Fitting a helical minibinder to a lysozyme inhibitor domain

A binder for the C-type lysozyme inhibitor domain-containing protein of Thiolapillus brandeum must cover nonpolar side chains on a set of strands while accommodating the charges among them and in the adjoining loops. Here a 93-residue minibinder presents two helices to that surface. All structures and binding outcomes below are model predictions, and experiments might show otherwise.

Target sequence: MIRKGLPILALAALMGGCSAMPPARQIHYRCDNDYPLRVELDGQQARIHLHDRTLVLPRRPDMKGERYVSDDRQQLFLRKGDQAVLAVSAGHGILRCTEVP

Starting binder: NNEGLTPEEREEKAERLESQAKQAILPLAEEYRPIVDKLNRQIAALQRKLAKAGGKDKKIIRQIEKLQRQYRKKISEFINKVDAILAEAKRQS

In silico complex, binder last:
């Protein structure tokens, strides 16, 4: 046990405010052509890890959906249940993805 | 319309409309995916030709740029159509 003498909030403050954010969920997908995708969701944005870069897409509120769109509207991540669609402005095209354990 | 619905029934209707909208997006993705995949293959082939030509062939460079613009246009069209589908579902709920 760390030790009650190490306040969790102070440590989180030293970590650049990570303690102020909701816990991120990590989700793994298998997409078209068996492309692997790892996504981190924190309620405000999606961090989408491709082999060559990471996309950071803000959440755009709609009725009940999880829709994430870049500010220039050239990238989209949309999810419902275990299914997702990713559109990327360069290289990767449009991917249909299914969540994997 | 929501006339005569309980709050629980209104939430169920909104969830059904969103689910139906997302189901319409899957065929749209299937429509656009082969188009952008073909553009990506054409770009990759031209990038290989450009490398073999020493990276300076202006005709090949212009061909690549034209295809990249077409790619971005198709992605933007897809995203705009997705947004239109979701906006209509929101308006109906």
């Amino acid at each position: 046990m760390i030790r009650k003498g190490l306040p969790i909030l102070a440590l989180a403050a030293l970590m650049g405010g990570c303690s102020a954010m909701p816990p991120a969920r990590q989700i793994h997908y298998r997409c078209d052509n068996d492309y692997p995708l790892r996504v981190e969701l924190d309620g405000q944005q999606a961090r989408i890890h491709l082999h060559d870069r990471t996309l950071v897409l803000p959440r755009r509120p709609d009725m009940k959906g999880e829709r994430y769109v870049s500010d220039d509207r050239q990238q989209l991540f949309l999810r419902k249940g275990d299914q997702a669609v990713l559109a990327v402005s360069a290289g990767h095209g449009i991917l249909r993805c299914t969540e994997v354990p | 319309n929501n006339e005569g619905l309980t709050p629980e029934e209104r939430e169920e209707k909104a969830e059904r409309l969103e689910s139906q909208a997302k189901q319409a997006i899957l065929p749209l993705a299937e429509e656009y995916r082969p188009i952008v995949d073909k553009l990506n293959r054409q770009i990759a082939a031209l990038q290989r030709k450009l490398a073999k030509a020493g990276g300076k062939d202006k005709k090949i460079i212009r061909q690549i740029e034209k295809l990249q613009r077409q790619y971005r246009k198709k992605i933007s069209e897809f995203i705009n159509k997705v947004d239109a589908i979701l906006a209509e579902a929101k308006r109906q709920s």

Each mutant is made from, and compared with, the best design so far, called the reference.

E18Y comes out ahead in the prediction. Glu18, on the binder's first helix, lies close to the like charge of target Asp62. Tyrosine trades a backbone hydrogen bond to target Gly65 for packing across Met63, Lys64, Gly65 and Lys80, and binder Leu86 gains contact with target Leu78. Less repulsion and broader packing probably both contribute. This mutant becomes the reference.

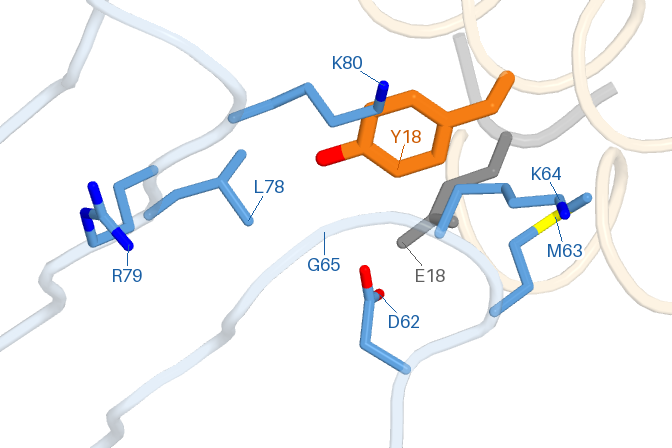
E18Y, with the old side chain gray, the new one orange, and target residues including Asp62, Met63, Lys64 and Lys80 blue. Here and below, any dashes link polar atoms that lie close in one sampled model; the text follows the consensus of the predictions, so the two can differ.

A14W is expected to hurt binding. The first-helix alanine only grazes target Met63 and Lys64, whereas tryptophan rests against both. Binder Tyr18 loses Lys64, however, suggesting that the two rings compete for one loop.

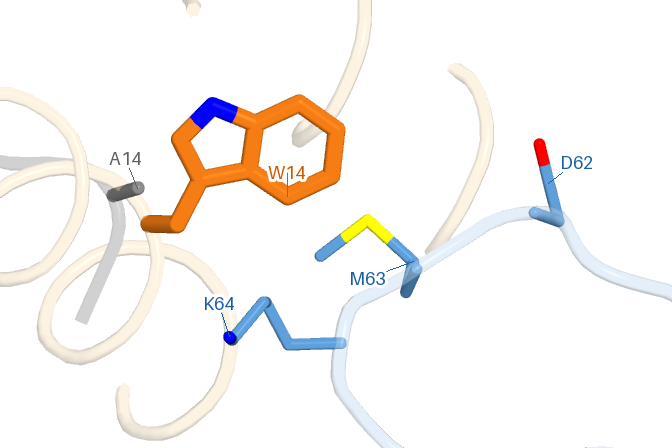
A14W beside target Asp62, Met63 and Lys64.

V36M leaves the prediction about level. Both side chains reach from the first helix to target Gly93 and Ile94, so the extra length finds no new partner. Valine stays.

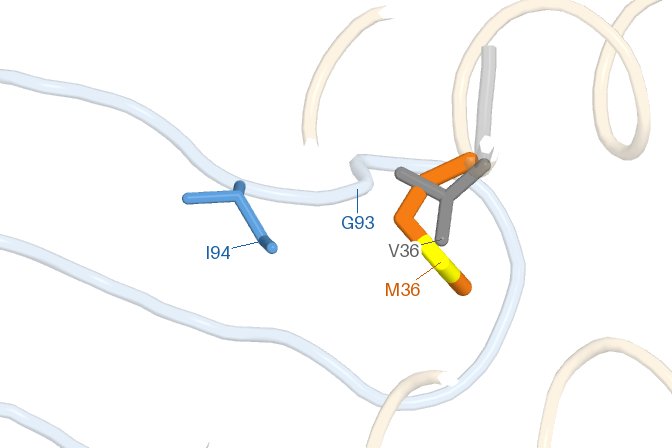
V36M with target Gly93 and Ile94.

With E15Y, the design is less likely to bind, by the model. The first helix exchanges a salt bridge to target Lys80 for packing against Lys64, and binder Tyr18 loses target Gly65 and Lys80. The added ring apparently cannot repay those losses.

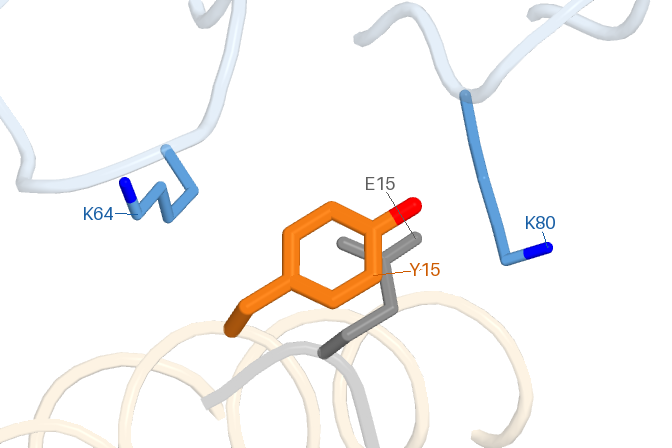
E15Y with target Lys64 and Lys80.

S93F makes little predicted difference and is set aside. At the binder's tail, phenylalanine lies against target Met63, which serine only brushes. Binder Tyr18 loses that same methionine, so the changes may cancel.

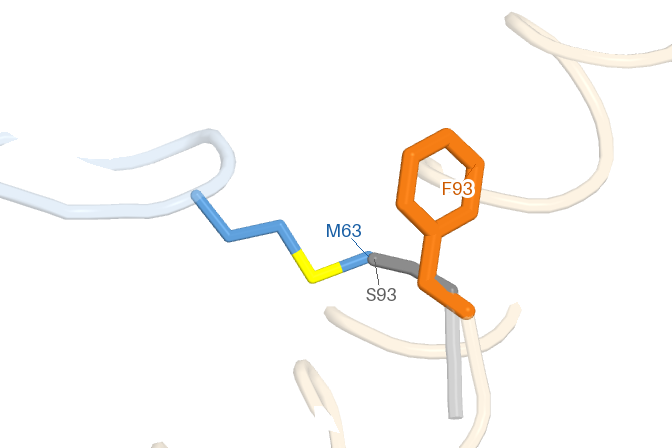
S93F near target Met63.

N40R falls behind in the prediction. Arginine keeps this first-helix position's contact with target Gly91, adds a hydrogen bond to its backbone and reaches His92. Meanwhile, binder Tyr32 loses target Ile94 and binder Tyr71 loses target Ala90, which may outweigh the gains.

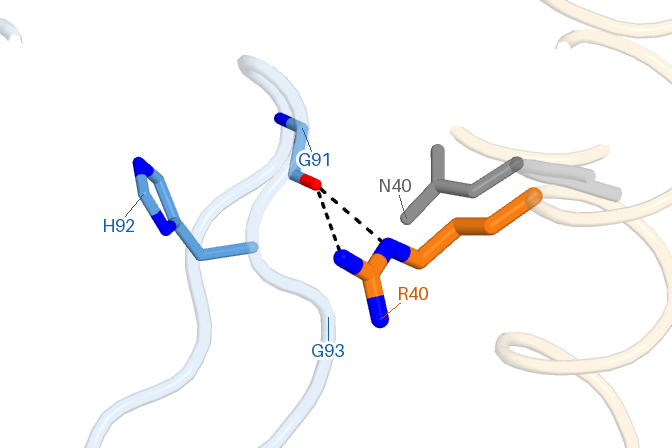
N40R beside target Gly91, His92 and Gly93.

E30S is expected to neither help nor hurt. Glu30, on the first helix, forms a salt bridge with target Arg96 but also sits near the negative Asp32. Serine hydrogen bonds to Arg96 instead, plausibly giving up attraction and repulsion in similar measure. The reference keeps glutamate.

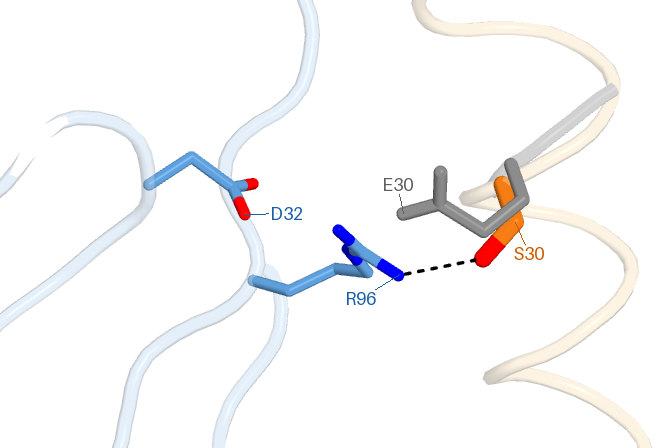
E30S with target Asp32 and Arg96.

I79E comes out far behind in the prediction. Ile79, on the binder's second helix, lies along target Arg73, Gln74, Gln75 and Leu76. Glutamate makes salt bridges to target Arg67 and Arg73 but loses both glutamines. Those arginines already pair with binder Asp83, and a further charge probably cannot pay for lost packing and for stripping water from a carboxylate.

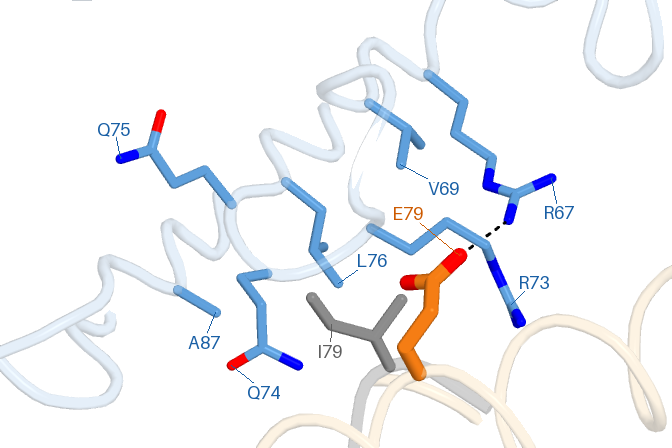
I79E among target Arg67, Arg73, Gln74, Gln75 and Leu76.

By the model, R33K makes binding less likely. Lysine preserves the first helix's salt bridge to target Asp32, but replaces arginine's packing against Ile94 with a backbone hydrogen bond. Binder Glu15 and Tyr18 also lose target Lys80. Arginine's broad, flat end may supply a fit that charge alone does not.

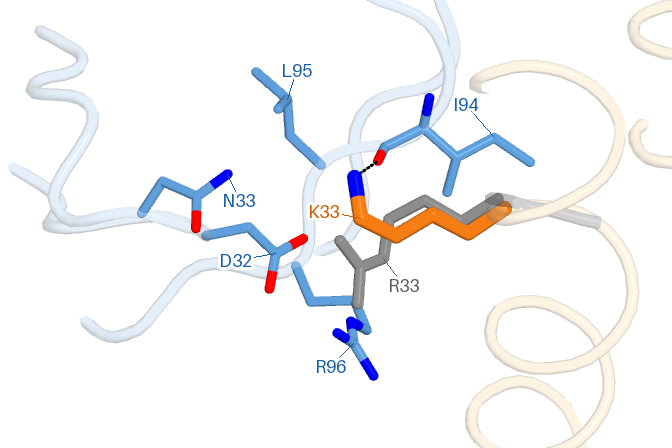
R33K with target Asp32, Ile94 and Arg96.

The prediction puts A29W behind the reference. Alanine on the first helix scarcely reaches target Ile94, while tryptophan covers both Ile94 and Arg96. Binder Glu30 loses its salt bridge and packing with that arginine, so the ring seems to displace an existing partner. Since E30S gives up the bridge without penalty, the bulk itself may be the problem.

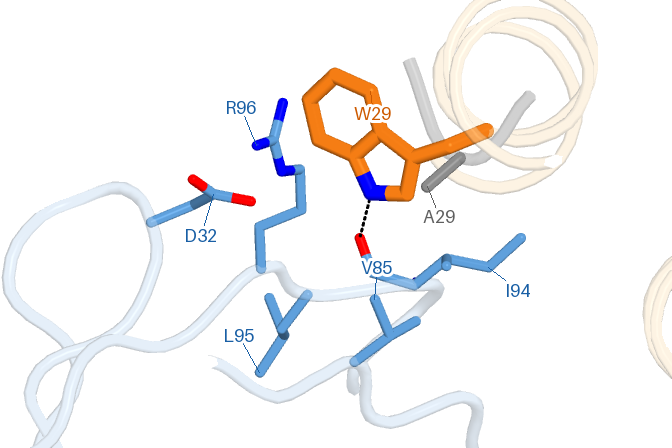
A29W near target Val85, Ile94 and Arg96.

I75M is expected to hurt. On the second helix, methionine retains isoleucine's contacts with target Gln74 and Ile94 and adds Ala87 and Gly93, though binder Tyr32 loses Ile94. A compact, branched side chain may fill this space at less cost than a flexible one.

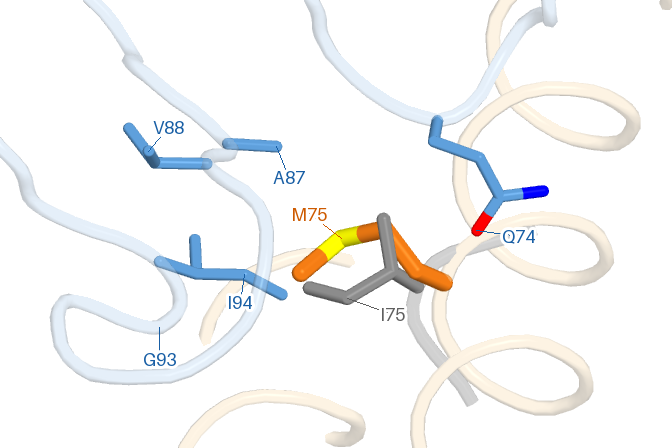
I75M among target Gln74, Ala87, Gly93 and Ile94.

E30I comes out roughly even in the prediction and is not kept. Isoleucine hardly meets target Arg96, removing both the salt bridge and the repulsion from Asp32. As with serine, the result suggests that the binder's glutamate brings little net benefit.

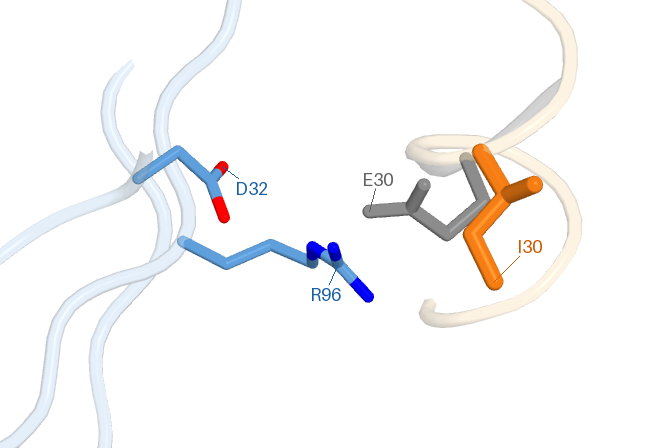
E30I with target Asp32 and Arg96.

A89V is about as likely to bind as the reference, by the model. Ala89, late in the second helix, only skims target Met63, and valine makes no lasting target contact. Little seems to be at stake in that touch, and alanine remains.

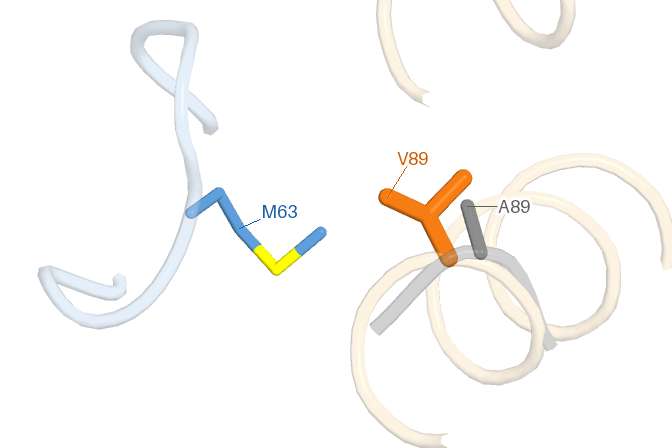
A89V and target Met63.

A89P is expected to hurt greatly. Like valine, proline has no persistent target partner, so losing alanine's slight contact is an unlikely cause. Proline lacks the amide hydrogen that a helix needs and may distort the binder's backbone, consistent with Tyr18 losing target Met63 and Gly65.

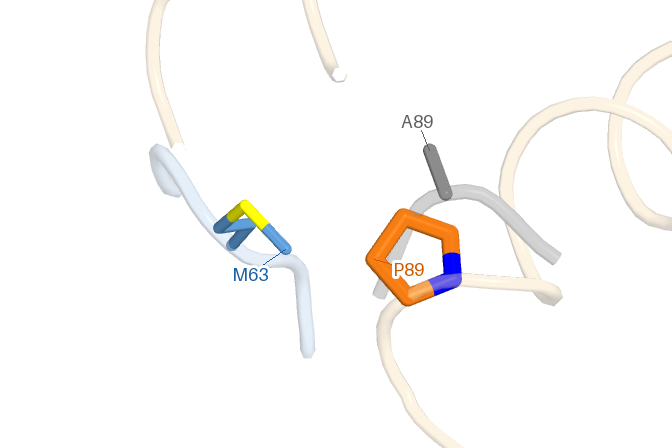
A89P and target Met63, with the old binder laid onto the new pose.

For E31K, the prediction hardly moves. Neither side chain at this first-helix position engages the target consistently, which probably explains why reversing the charge is tolerated. The reference is unchanged.

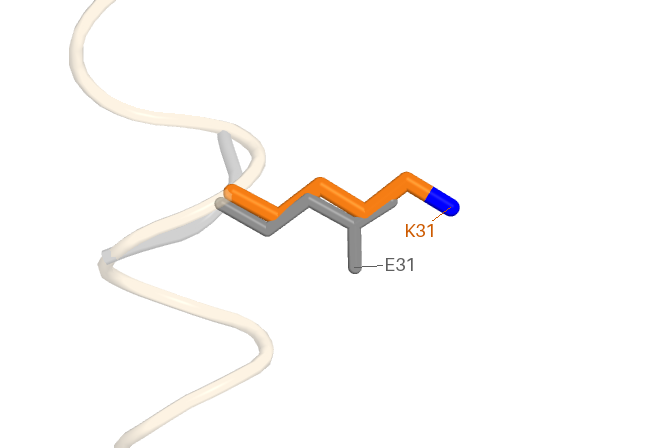
E31K, with no target residue close enough to draw.

I75K is much less likely to bind, by the model. Lysine leaves isoleucine's partners, target Gln74 and Ile94, for Ala87 and Val88, hydrogen bonding to the latter's backbone. It shares methionine's flexibility and also brings a charge into largely nonpolar surroundings, which could explain the larger penalty.

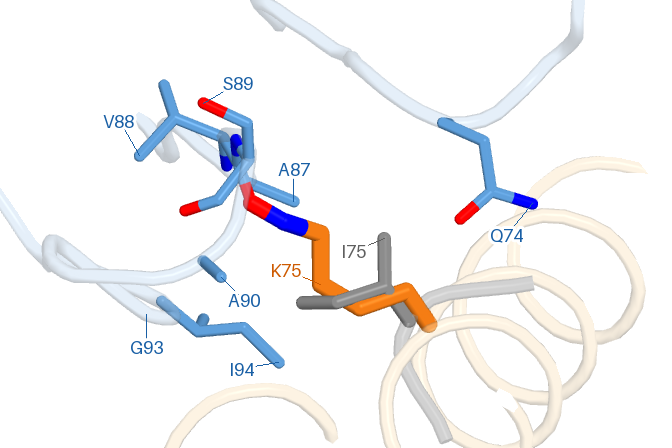
I75K among target Gln74, Ala87, Val88 and Ile94.

L26D is expected to help. Leu26, on the first helix, makes only glancing contact with target Val85 and Arg96. Aspartate just brushes Arg96, while binder Ala29 now settles against that arginine. A nearby negative charge may suit it, but no salt bridge appears and the contacts leave the gain largely unexplained. The substitution joins E18Y in the reference.

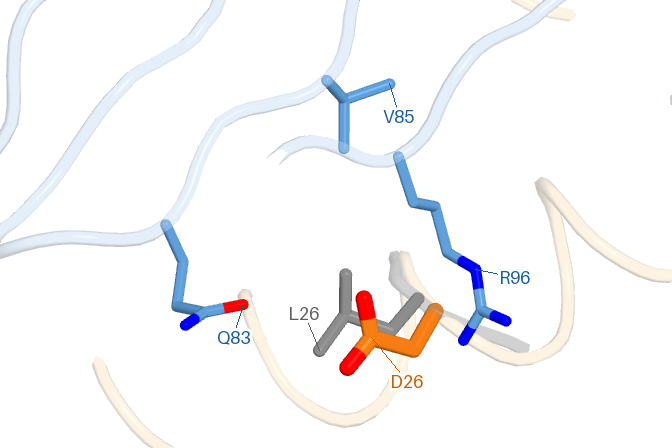
L26D near target Gln83, Val85 and Arg96.

K22F runs about level with this reference in the prediction. The first-helix lysine lightly touches target Leu78, Lys80 and Gln83, while phenylalanine lies against all of them and Arg79. The contacts do not explain why the added packing brings no advantage, and lysine stays.

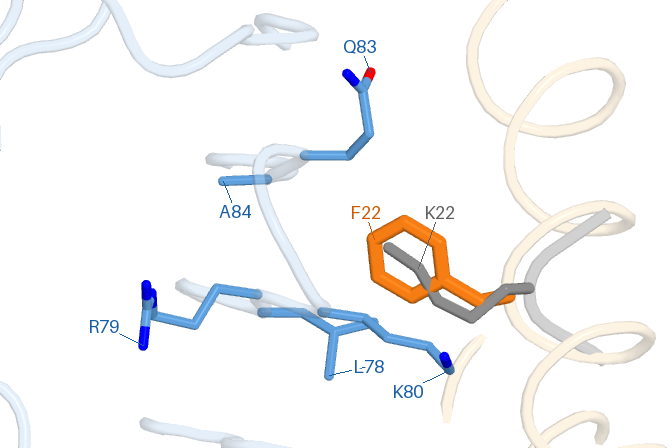
K22F beside target Leu78, Arg79, Lys80 and Gln83.

The best design is E18Y/L26D, which comes out far ahead of the start in the prediction and has a confidently modelled interface.

Final binder: NNEGLTPEEREEKAERLYSQAKQAIDPLAEEYRPIVDKLNRQIAALQRKLAKAGGKDKKIIRQIEKLQRQYRKKISEFINKVDAILAEAKRQS

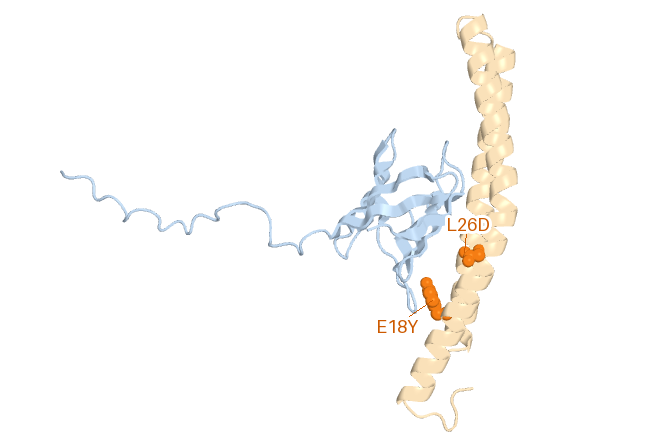
The final complex, with the target pale blue, the binder pale orange, and the E18Y/L26D side chains as orange spheres.

The predictions favor a nonpolar center in which binder Ile75, Phe78, Ile79, Val82 and Leu86 cover target Leu76, Leu78, Val85, Ala87 and Ile94. Of these binder positions, only 75 and 79 are varied, and both prefer isoleucine to the alternatives tried. Around this center, the favored design pairs binder Glu15 with target Lys80 and binder Arg33 with target Asp32. Binder Asp83 adds salt bridges and Tyr71 adds backbone hydrogen bonds, though neither is tested.

At the edges, the model prefers tyrosine to glutamate at binder position 18, beside target Asp62, and aspartate to leucine at 26, near target Arg96. Binder positions 22, 30, 31, 36 and 93 tolerate the substitutions tried without benefiting. The predictions disfavor charge in place of Ile75 or Ile79, proline at 89, and larger side chains at 14, 15, 29 or 40, where new contacts come at the expense of existing ones.